# Designing a minibinder for a DUF3630 family protein

The target is a DUF3630 family protein from Alteromonadales.

Target sequence: MQQINKVDLENNNLLLITFKQMWDQDDISDLSELIFSQFDGARIIEAVTGADRQYYRFNYHNEYLILHFESYSNACWLEPEDQQSSEKIADIGRYLQHNII

Starting binder sequence: MSRRERRRRRLERLLRELADFLARARRILARNTLLVEKYGREVEEEDEEARERFEEAVEAFEKDEERFEKLLLRHFEMIEEVLAQ

Backbone model:
């Protein structure tokens, strides 16, 4: 069972997320469910799957955000769709950090 | 938007993703090569602690190569699926 390892907020517009175990492309759906279970109010608008990446565009309190996964580098990050500073990303970061075991 | 336009946009996205994947792979390969060379030199200089780091670097490089090959195949498979439609 995978767990969130670390959450880093950069410039209030980029949330870097790492997991405790290495993961593959086929694990991304479970990882996304883990992340979205840590806070309320997200409505997923679009999920796009590529060969080595996947992203989820979602609305959270009237902001559009994108959760990205890139499996080759085991990268996971959250950013606003319009690339502006977002208090909503900072809020999500605090929720994710609070639930790190 | 037409079926042909949707197919073209999907193909363009997959090709951009492949190009981005290859650029990342090039950077990772360069890093892996530098680490193996660094620790290999430390082993030659009789730094006993470096042997373990060297062996770990080689193993990590081999695992990365395996992941690269698997994902490269998946990129071509998805592109081929779009081209077959």
């Amino acid at each position: 069972m995978q767990q969130i390892n670390k959450v880093d907020l950069e410039n209030n517009n980029l949330l870097l997320i790492t997991f405790k175990q290495m993961w593959d492309q086929d694990d991304i759906s479970d990882l996304s469910e883990l992340i979205f279970s840590q806070f309320d109010g997200a409505r997923i608008i679009e999920a796009v799957t590529g060969a080595d990446r996947q992203y989820y565009r979602f609305n959270y309190h009237n902001e559009y955000l994108i959760l990205h996964f890139e499996s080759y580098s085991n990268a996971c990050w959250l950013e606003p769709e319009d690339q502006q500073s977002s208090e909503k990303i900072a809020d999500i970061g605090r929720y994710l950090q609070h639930n790190i075991i | 938007m037409s079926r042909r336009e949707r197919r073209r946009r999907r193909l363009e996205r997959l090709l951009r993703e492949l190009a981005d994947f290859l650029a990342r792979a090039r950077r990772i390969l360069a890093r892996n090569t530098l680490l193996v060379e660094k620790y290999g030199r430390e082993v030659e200089e009789e730094d006993e602690e470096a042997r373990e780091r060297f062996e770990e670097a080689v193993e990590a490089f081999e695992k990365d190569e395996e992941r690269f090959e698997k994902l490269l195949l998946r990129h071509f498979e998805m592109i081929e699926e779009v081209l077959a439609q």

Every structure and every effect on binding described here is computed rather than measured.

## Round 1: R24F

R24, on the binder's first helix, packs against target E70 and forms a salt bridge with it, but also lies near the like charge of target R53. How does R24F fare against the baseline, our best design so far?

Prediction: It fares far worse. No reliable bound arrangement emerges. Phenylalanine removes the repulsion, but probably suits this charged patch poorly, since it offers E70 no polar partner.

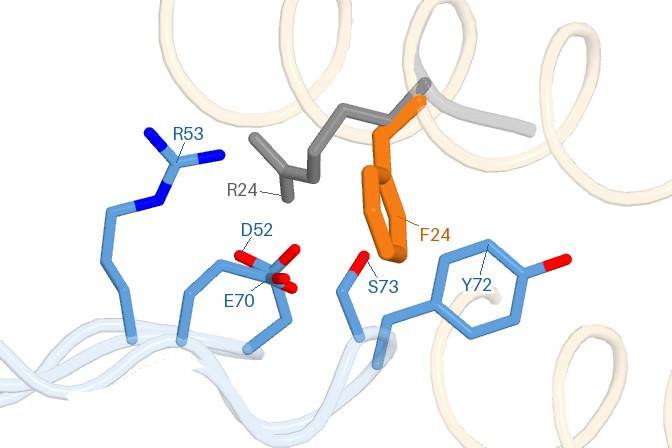
R24F is overlaid on the baseline pose near target R53 and E70, with the old side chain gray, the new one orange and target residues blue. Each close-up shows one of several predicted models, with close polar atoms joined by dashes; the text goes by what most predictions agree on, which may be fewer bonds.

## Round 2: F21L/F68Y

Binder F21 rests on target D52 and Y72, and F68, on the second helix, also touches Y72. Does F21L/F68Y retain, exceed or fall short of the baseline's binding?

Prediction: It falls far short. The binder's placement becomes uncertain. Losing one ring and adding a hydroxyl to another may disturb the packing around Y72, though neither mutation can be singled out.

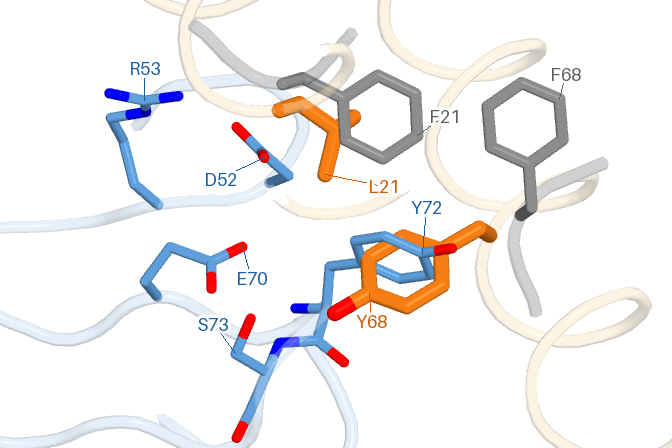
F21L/F68Y is overlaid on the baseline pose near target D52 and Y72.

## Round 3: R24E

This mutation reverses the charge of binder R24, which pairs with target E70 beside target R53. Would R24E raise or lower binding?

Prediction: It would most likely lower it sharply. The complex cannot be modelled with confidence. Glutamate could attract R53, but repulsion from E70 and nearby target D52 plausibly outweighs that.

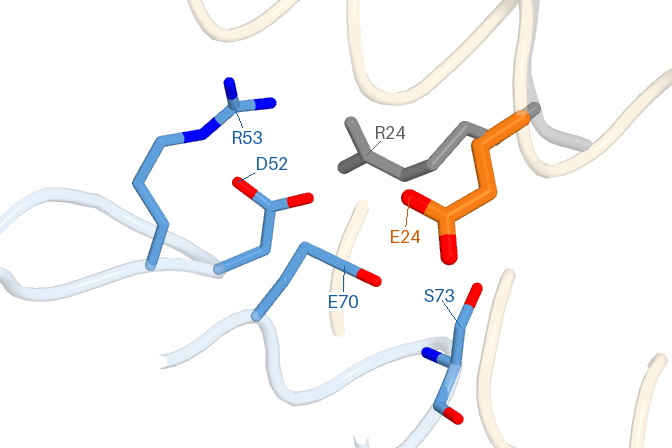
R24E is superimposed on the baseline pose beside target D52, R53 and E70.

## Round 4: R24Y/R67M/F68W

Binder R24 pairs with target E70, R67 hydrogen-bonds to the backbone of target S71, and both R67 and F68 lean on target Y72. Does R24Y/R67M/F68W disrupt the association?

Prediction: Yes, severely. No convincing complex forms. Tyrosine cannot keep the salt bridge, methionine cannot donate the hydrogen bond, and tryptophan adds bulk. Any of these could be responsible.

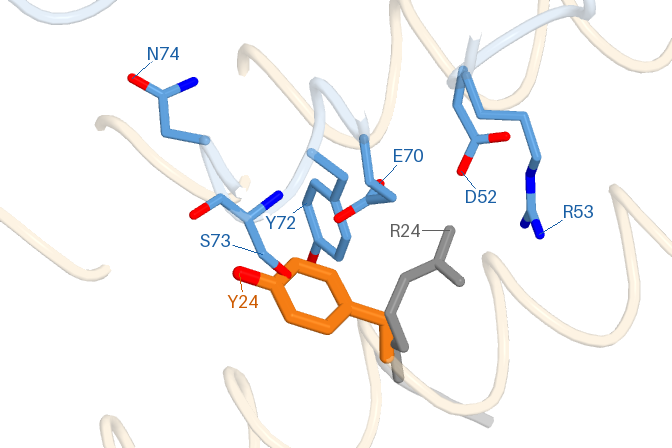
R24Y is shown on the baseline pose near target R53, E70 and Y72.

## Round 5: E17W

E17, on the binder's first helix, lies against target R53 and close to the like charge of target D52. How does E17W compare with the baseline?

Prediction: It fares much worse. The binder finds no dependable position. A large indole may fit badly among these charges, and glutamate may gain more from R53 than it loses to D52.

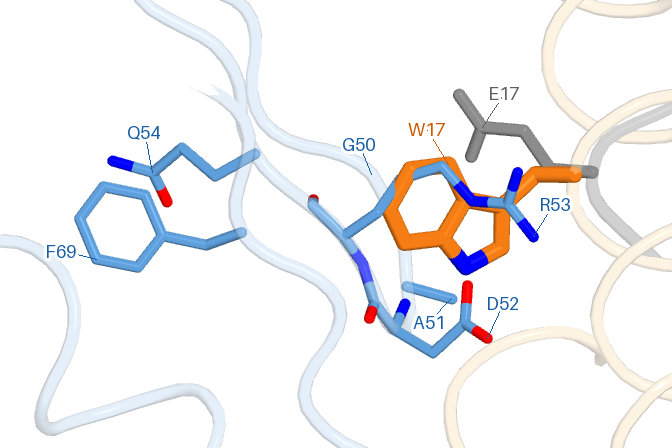
E17W is overlaid on the baseline pose beside target D52 and R53.

## Round 6: R24N

Here a short, neutral amide replaces binder R24, the salt-bridge partner of target E70. Does R24N retain, exceed or fall short of the baseline's binding?

Prediction: It falls well short. The docking is unresolved. The starting design seems to depend on arginine's reach or charge, and polarity alone is not enough in this setting.

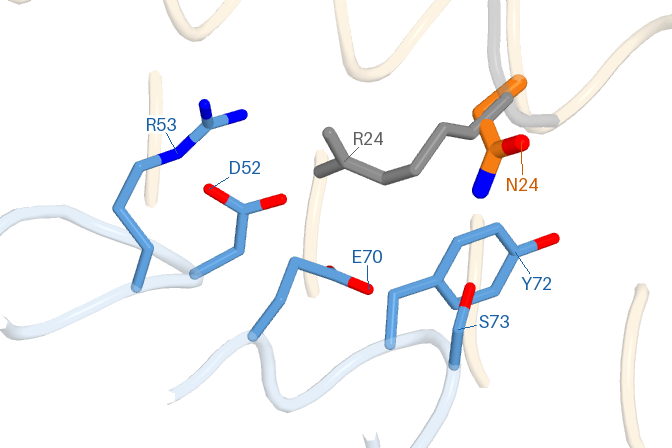
R24N is superimposed on the baseline pose near target R53 and E70.

## Round 7: D64H/R67K

On the binder's second helix, D64 hydrogen-bonds to target Y72 and R67 to the backbone of target S71. Both also pack against Y72. Would D64H/R67K raise or lower binding?

Prediction: It would most likely raise it, and this variant becomes the baseline. H64 lies against Y72 and makes a backbone hydrogen bond with it. K67 keeps the Y72 and S71 contacts and also bonds to the backbone of target W23.

Histidine's ring may be a better neighbor for tyrosine than a carboxylate, while lysine's compact amino group can bridge backbone carbonyls. The mutations arrive together, so the credit cannot be divided.

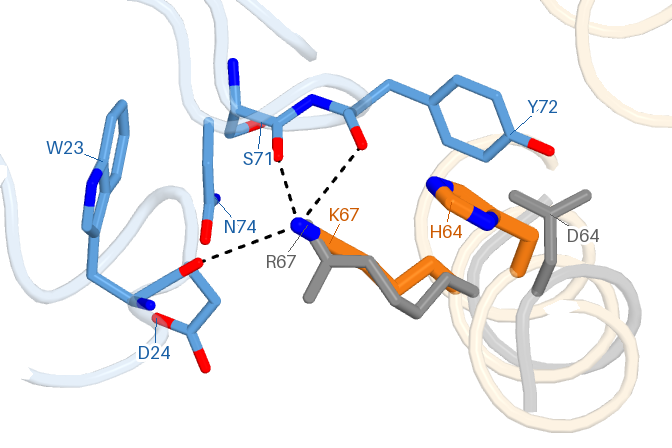
D64H/R67K is shown with target W23, S71 and Y72.

## Round 8: M78F

Binder M78, late in the second helix, covers the target loop residues G50 and A51. Does M78F disrupt the association?

Prediction: No, it promotes it, and M78F joins the baseline. F78 covers the same residues, and binder K63 now touches target M22. Glycine and alanine leave the loop's backbone accessible, and a flat, rigid ring probably lies on it better than flexible methionine does.

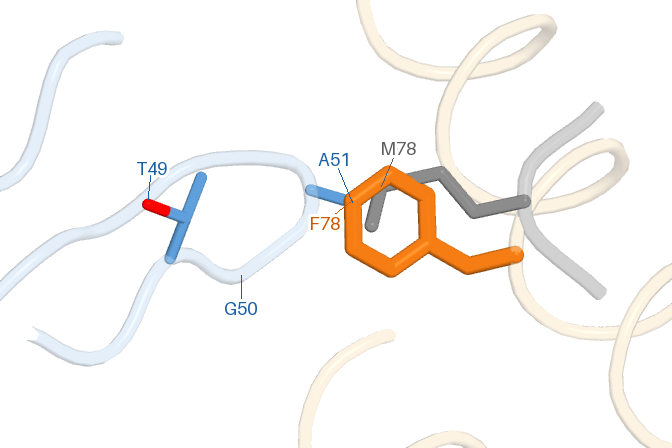
M78F is shown beside target T49, G50 and A51.

## Round 9: R24N/A25V/K63R

In the current baseline, binder R24 forms salt bridges with target D52 and E70 while still sitting near target R53. Binder A25 touches target Y72, and K63 touches target M22. How does R24N/A25V/K63R fare?

Prediction: It fares better, and all three mutations are carried forward. N24 hydrogen-bonds to E70, V25 packs on Y72, and R63 only grazes M22. Binder H75 regains a hydrogen bond to target D52 that it had at the start. Meanwhile, binder K67 stops packing on target D24, K70 loses its salt bridge to that residue, and R74 leaves target Q25.

R24N alone was strongly unfavorable in round 6, so its effect evidently depends on its surroundings. Valine's larger greasy surface, or the mutations already adopted, may secure the binder enough that arginine is dispensable and its repulsion from R53 can be shed. No single mutation is isolated here.

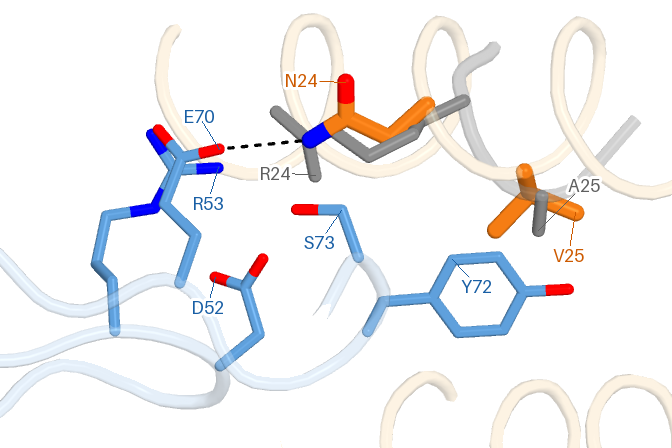
R24N and A25V are shown near target R53, E70 and Y72.

## Round 10: K67R/R74E

Binder K67 bonds to the backbones of target W23 and S71, forms a salt bridge with target D24 and lies against Y72. Binder R74 bonds to the backbones of target G50 and A51 and packs on A51. Does K67R/R74E retain, exceed or fall short of the baseline's binding?

Prediction: It falls far short. No trustworthy binding mode appears. Glutamate cannot donate hydrogen bonds to backbone carbonyls, and it brings negative charge to an acidic region. Arginine at 67 was tolerated in the starting design but may fit less well now, so either mutation could contribute.

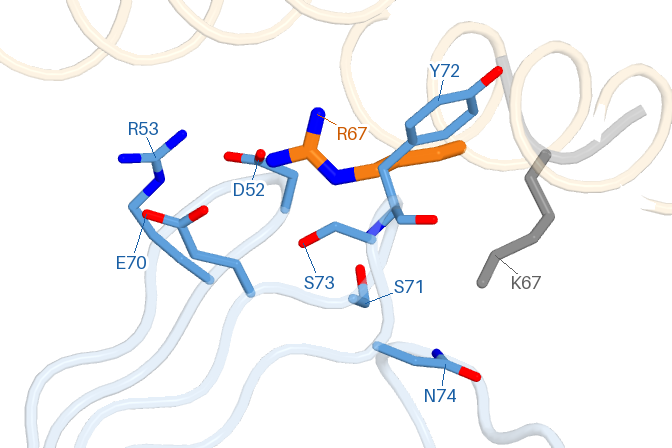
K67R is overlaid on the baseline pose near target S71 and Y72.

## Round 11: I28H

I28, on the binder's first helix, packs against target Y72 and S73. Would I28H raise or lower binding?

Prediction: It would most likely lower it. H28 touches the same residues, and binder N24 gains a hydrogen bond to S73. However, binder H64 loses its backbone hydrogen bond with Y72, and F68 loses contact with that tyrosine. The polar ring apparently unsettles packing that isoleucine supports.

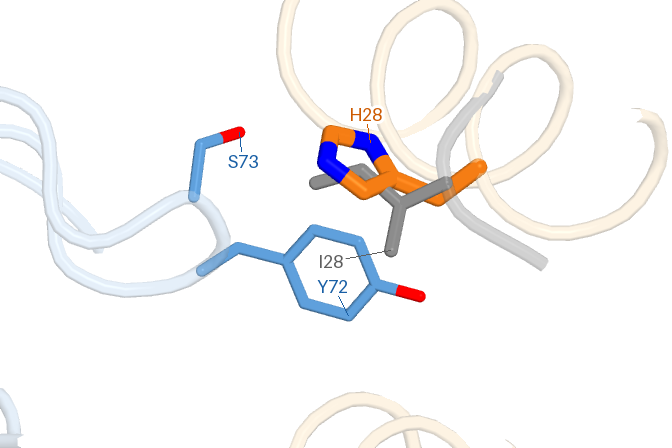
I28H is shown next to target Y72 and S73.

## Round 12: F21Y/V25A/K67R

Binder F21, V25 and K67 all touch target Y72. F21 also meets target D52, and K67 engages target W23, D24 and S71. Does F21Y/V25A/K67R disrupt the association?

Prediction: Yes, badly. The model no longer settles on a complex. An added hydroxyl, a smaller aliphatic group and a broader cation all alter the surroundings of Y72. K67R is shared with round 10, which makes it a suspect, but it is not tested alone.

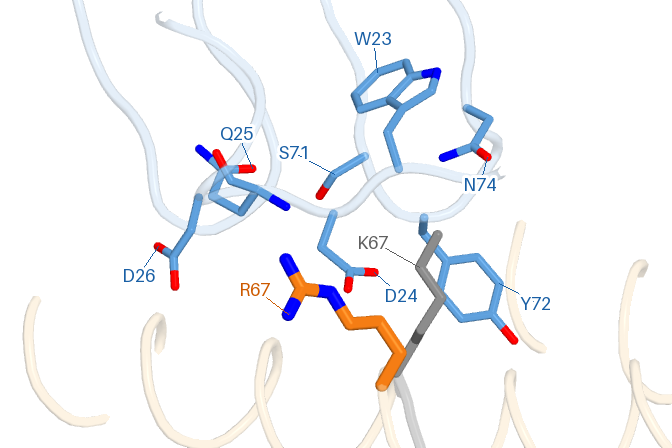
K67R is superimposed on the baseline pose beside target W23, D24, S71 and Y72.

## Round 13: H64F/L71Q

Binder H64 packs on target Y72 and makes a backbone hydrogen bond with it. Binder L71, on the same helix, contacts target D52 and Y72. How does H64F/L71Q fare against the baseline?

Prediction: It fares far worse. Where the binder sits becomes unclear. Phenylalanine lacks histidine's polar nitrogens, and glutamine puts an amide into a greasy contact. Either could weaken the hold on Y72.

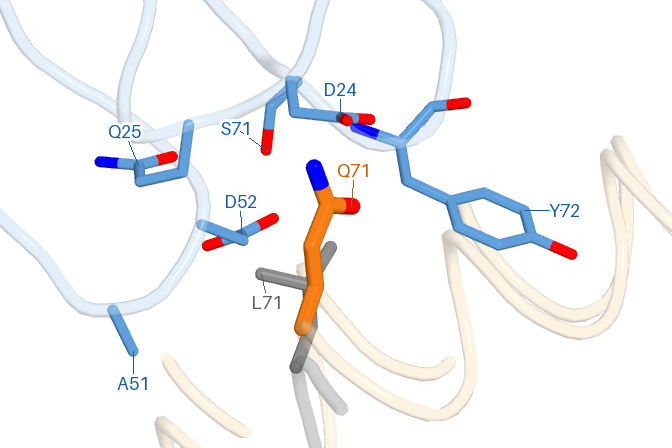
L71Q is shown on the baseline pose near target D52 and Y72.

## Round 14: L71T

This time binder L71, which spans target D52 and Y72, changes alone. Does L71T retain, exceed or fall short of the baseline's binding?

Prediction: It falls short. T71 still touches D52 but no longer reaches Y72. Together with round 13, this suggests that the position needs leucine's combination of length and hydrophobicity. Threonine is also less favorable in a helix.

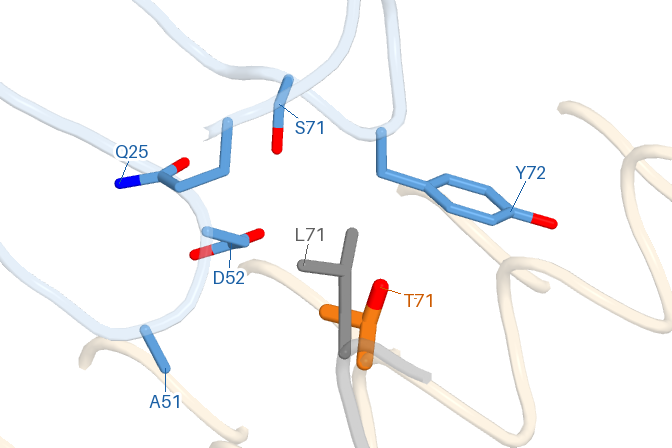
L71T is shown with target A51, D52 and Y72.

## Round 15: H75M

H75, on the binder's second helix, rests on target A51 and D52 and hydrogen-bonds to D52. Would H75M raise or lower binding?

Prediction: It would most likely lower it greatly. No credible docked structure results. Methionine can pack but cannot donate a hydrogen bond, so it probably covers the D52 carboxylate without satisfying it.

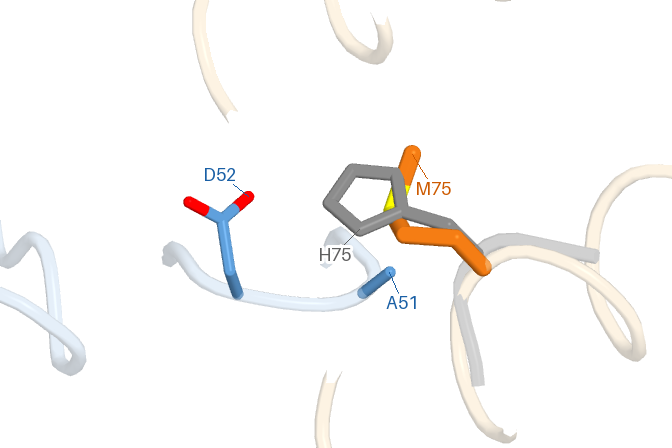
H75M is overlaid on the baseline pose beside target A51 and D52.

## Round 16: F68Y

Binder F68 lies against target Y72, and this mutation adds a hydroxyl to its ring. Does F68Y disrupt the association?

Prediction: No, the association is about the same, and the baseline keeps F68. Y68 only brushes Y72, so close packing here appears not to be essential. This hints that F21L caused the loss in round 2, although the baseline has changed since then.

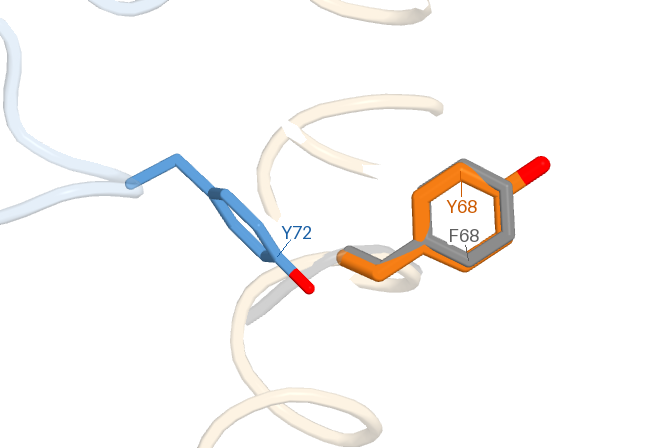
F68Y is shown beside target Y72.

## The resulting design

The best design is the one from round 9, carrying R24N/A25V/K63R/D64H/R67K/M78F. It is predicted to bind far better than the starting design, with a confidently modelled interface.

Final binder sequence: MSRRERRRRRLERLLRELADFLANVRRILARNTLLVEKYGREVEEEDEEARERFEEAVEAFERHEEKFEKLLLRHFEFIEEVLAQ

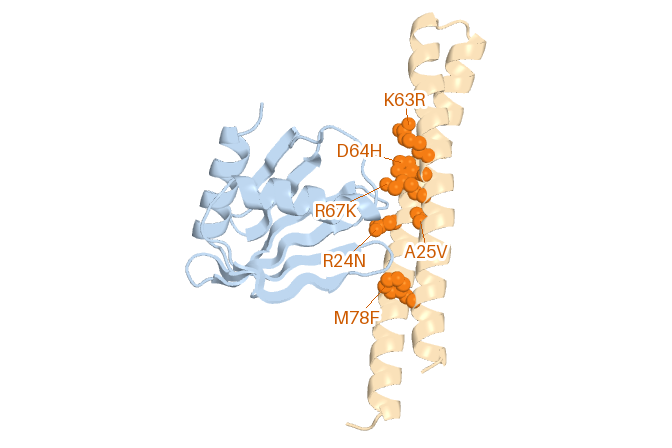
The whole final complex is shown with the target pale blue, the binder pale orange and the side chains that differ from the start as orange spheres.

## What this target wants from a binder

The predictions favor surrounding target Y72 with side chains from both binder helices. Hydrophobic F21, V25, I28 and L71 supply the packing, and polar replacements at 28 or 71 cost predicted binding. Binder 68 accepts either phenylalanine or tyrosine. H64 and K67 are favored as a pair, adding hydrogen bonds, with K67 also meeting the charge of target D24.

Along the target's G50–D52 loop, the predictions favor an aromatic ring at binder 78 and a hydrogen-bonding histidine at 75, with R74 bonding to the loop's backbone. Binder E17 and D20 sit against target R53, and binder K70 pairs with target D26, although D20 and K70 are never varied.

Binder 24 appears to need a hydrogen-bond donor for target E70: arginine in the starting design, or asparagine when other mutations accompany it. The predictions argue against phenylalanine or glutamate there, tryptophan at 17, and methionine at 75. Overall, they favor hydrophobic packing on the target's tyrosine and small loop residues, while keeping polar partners for its charged groups.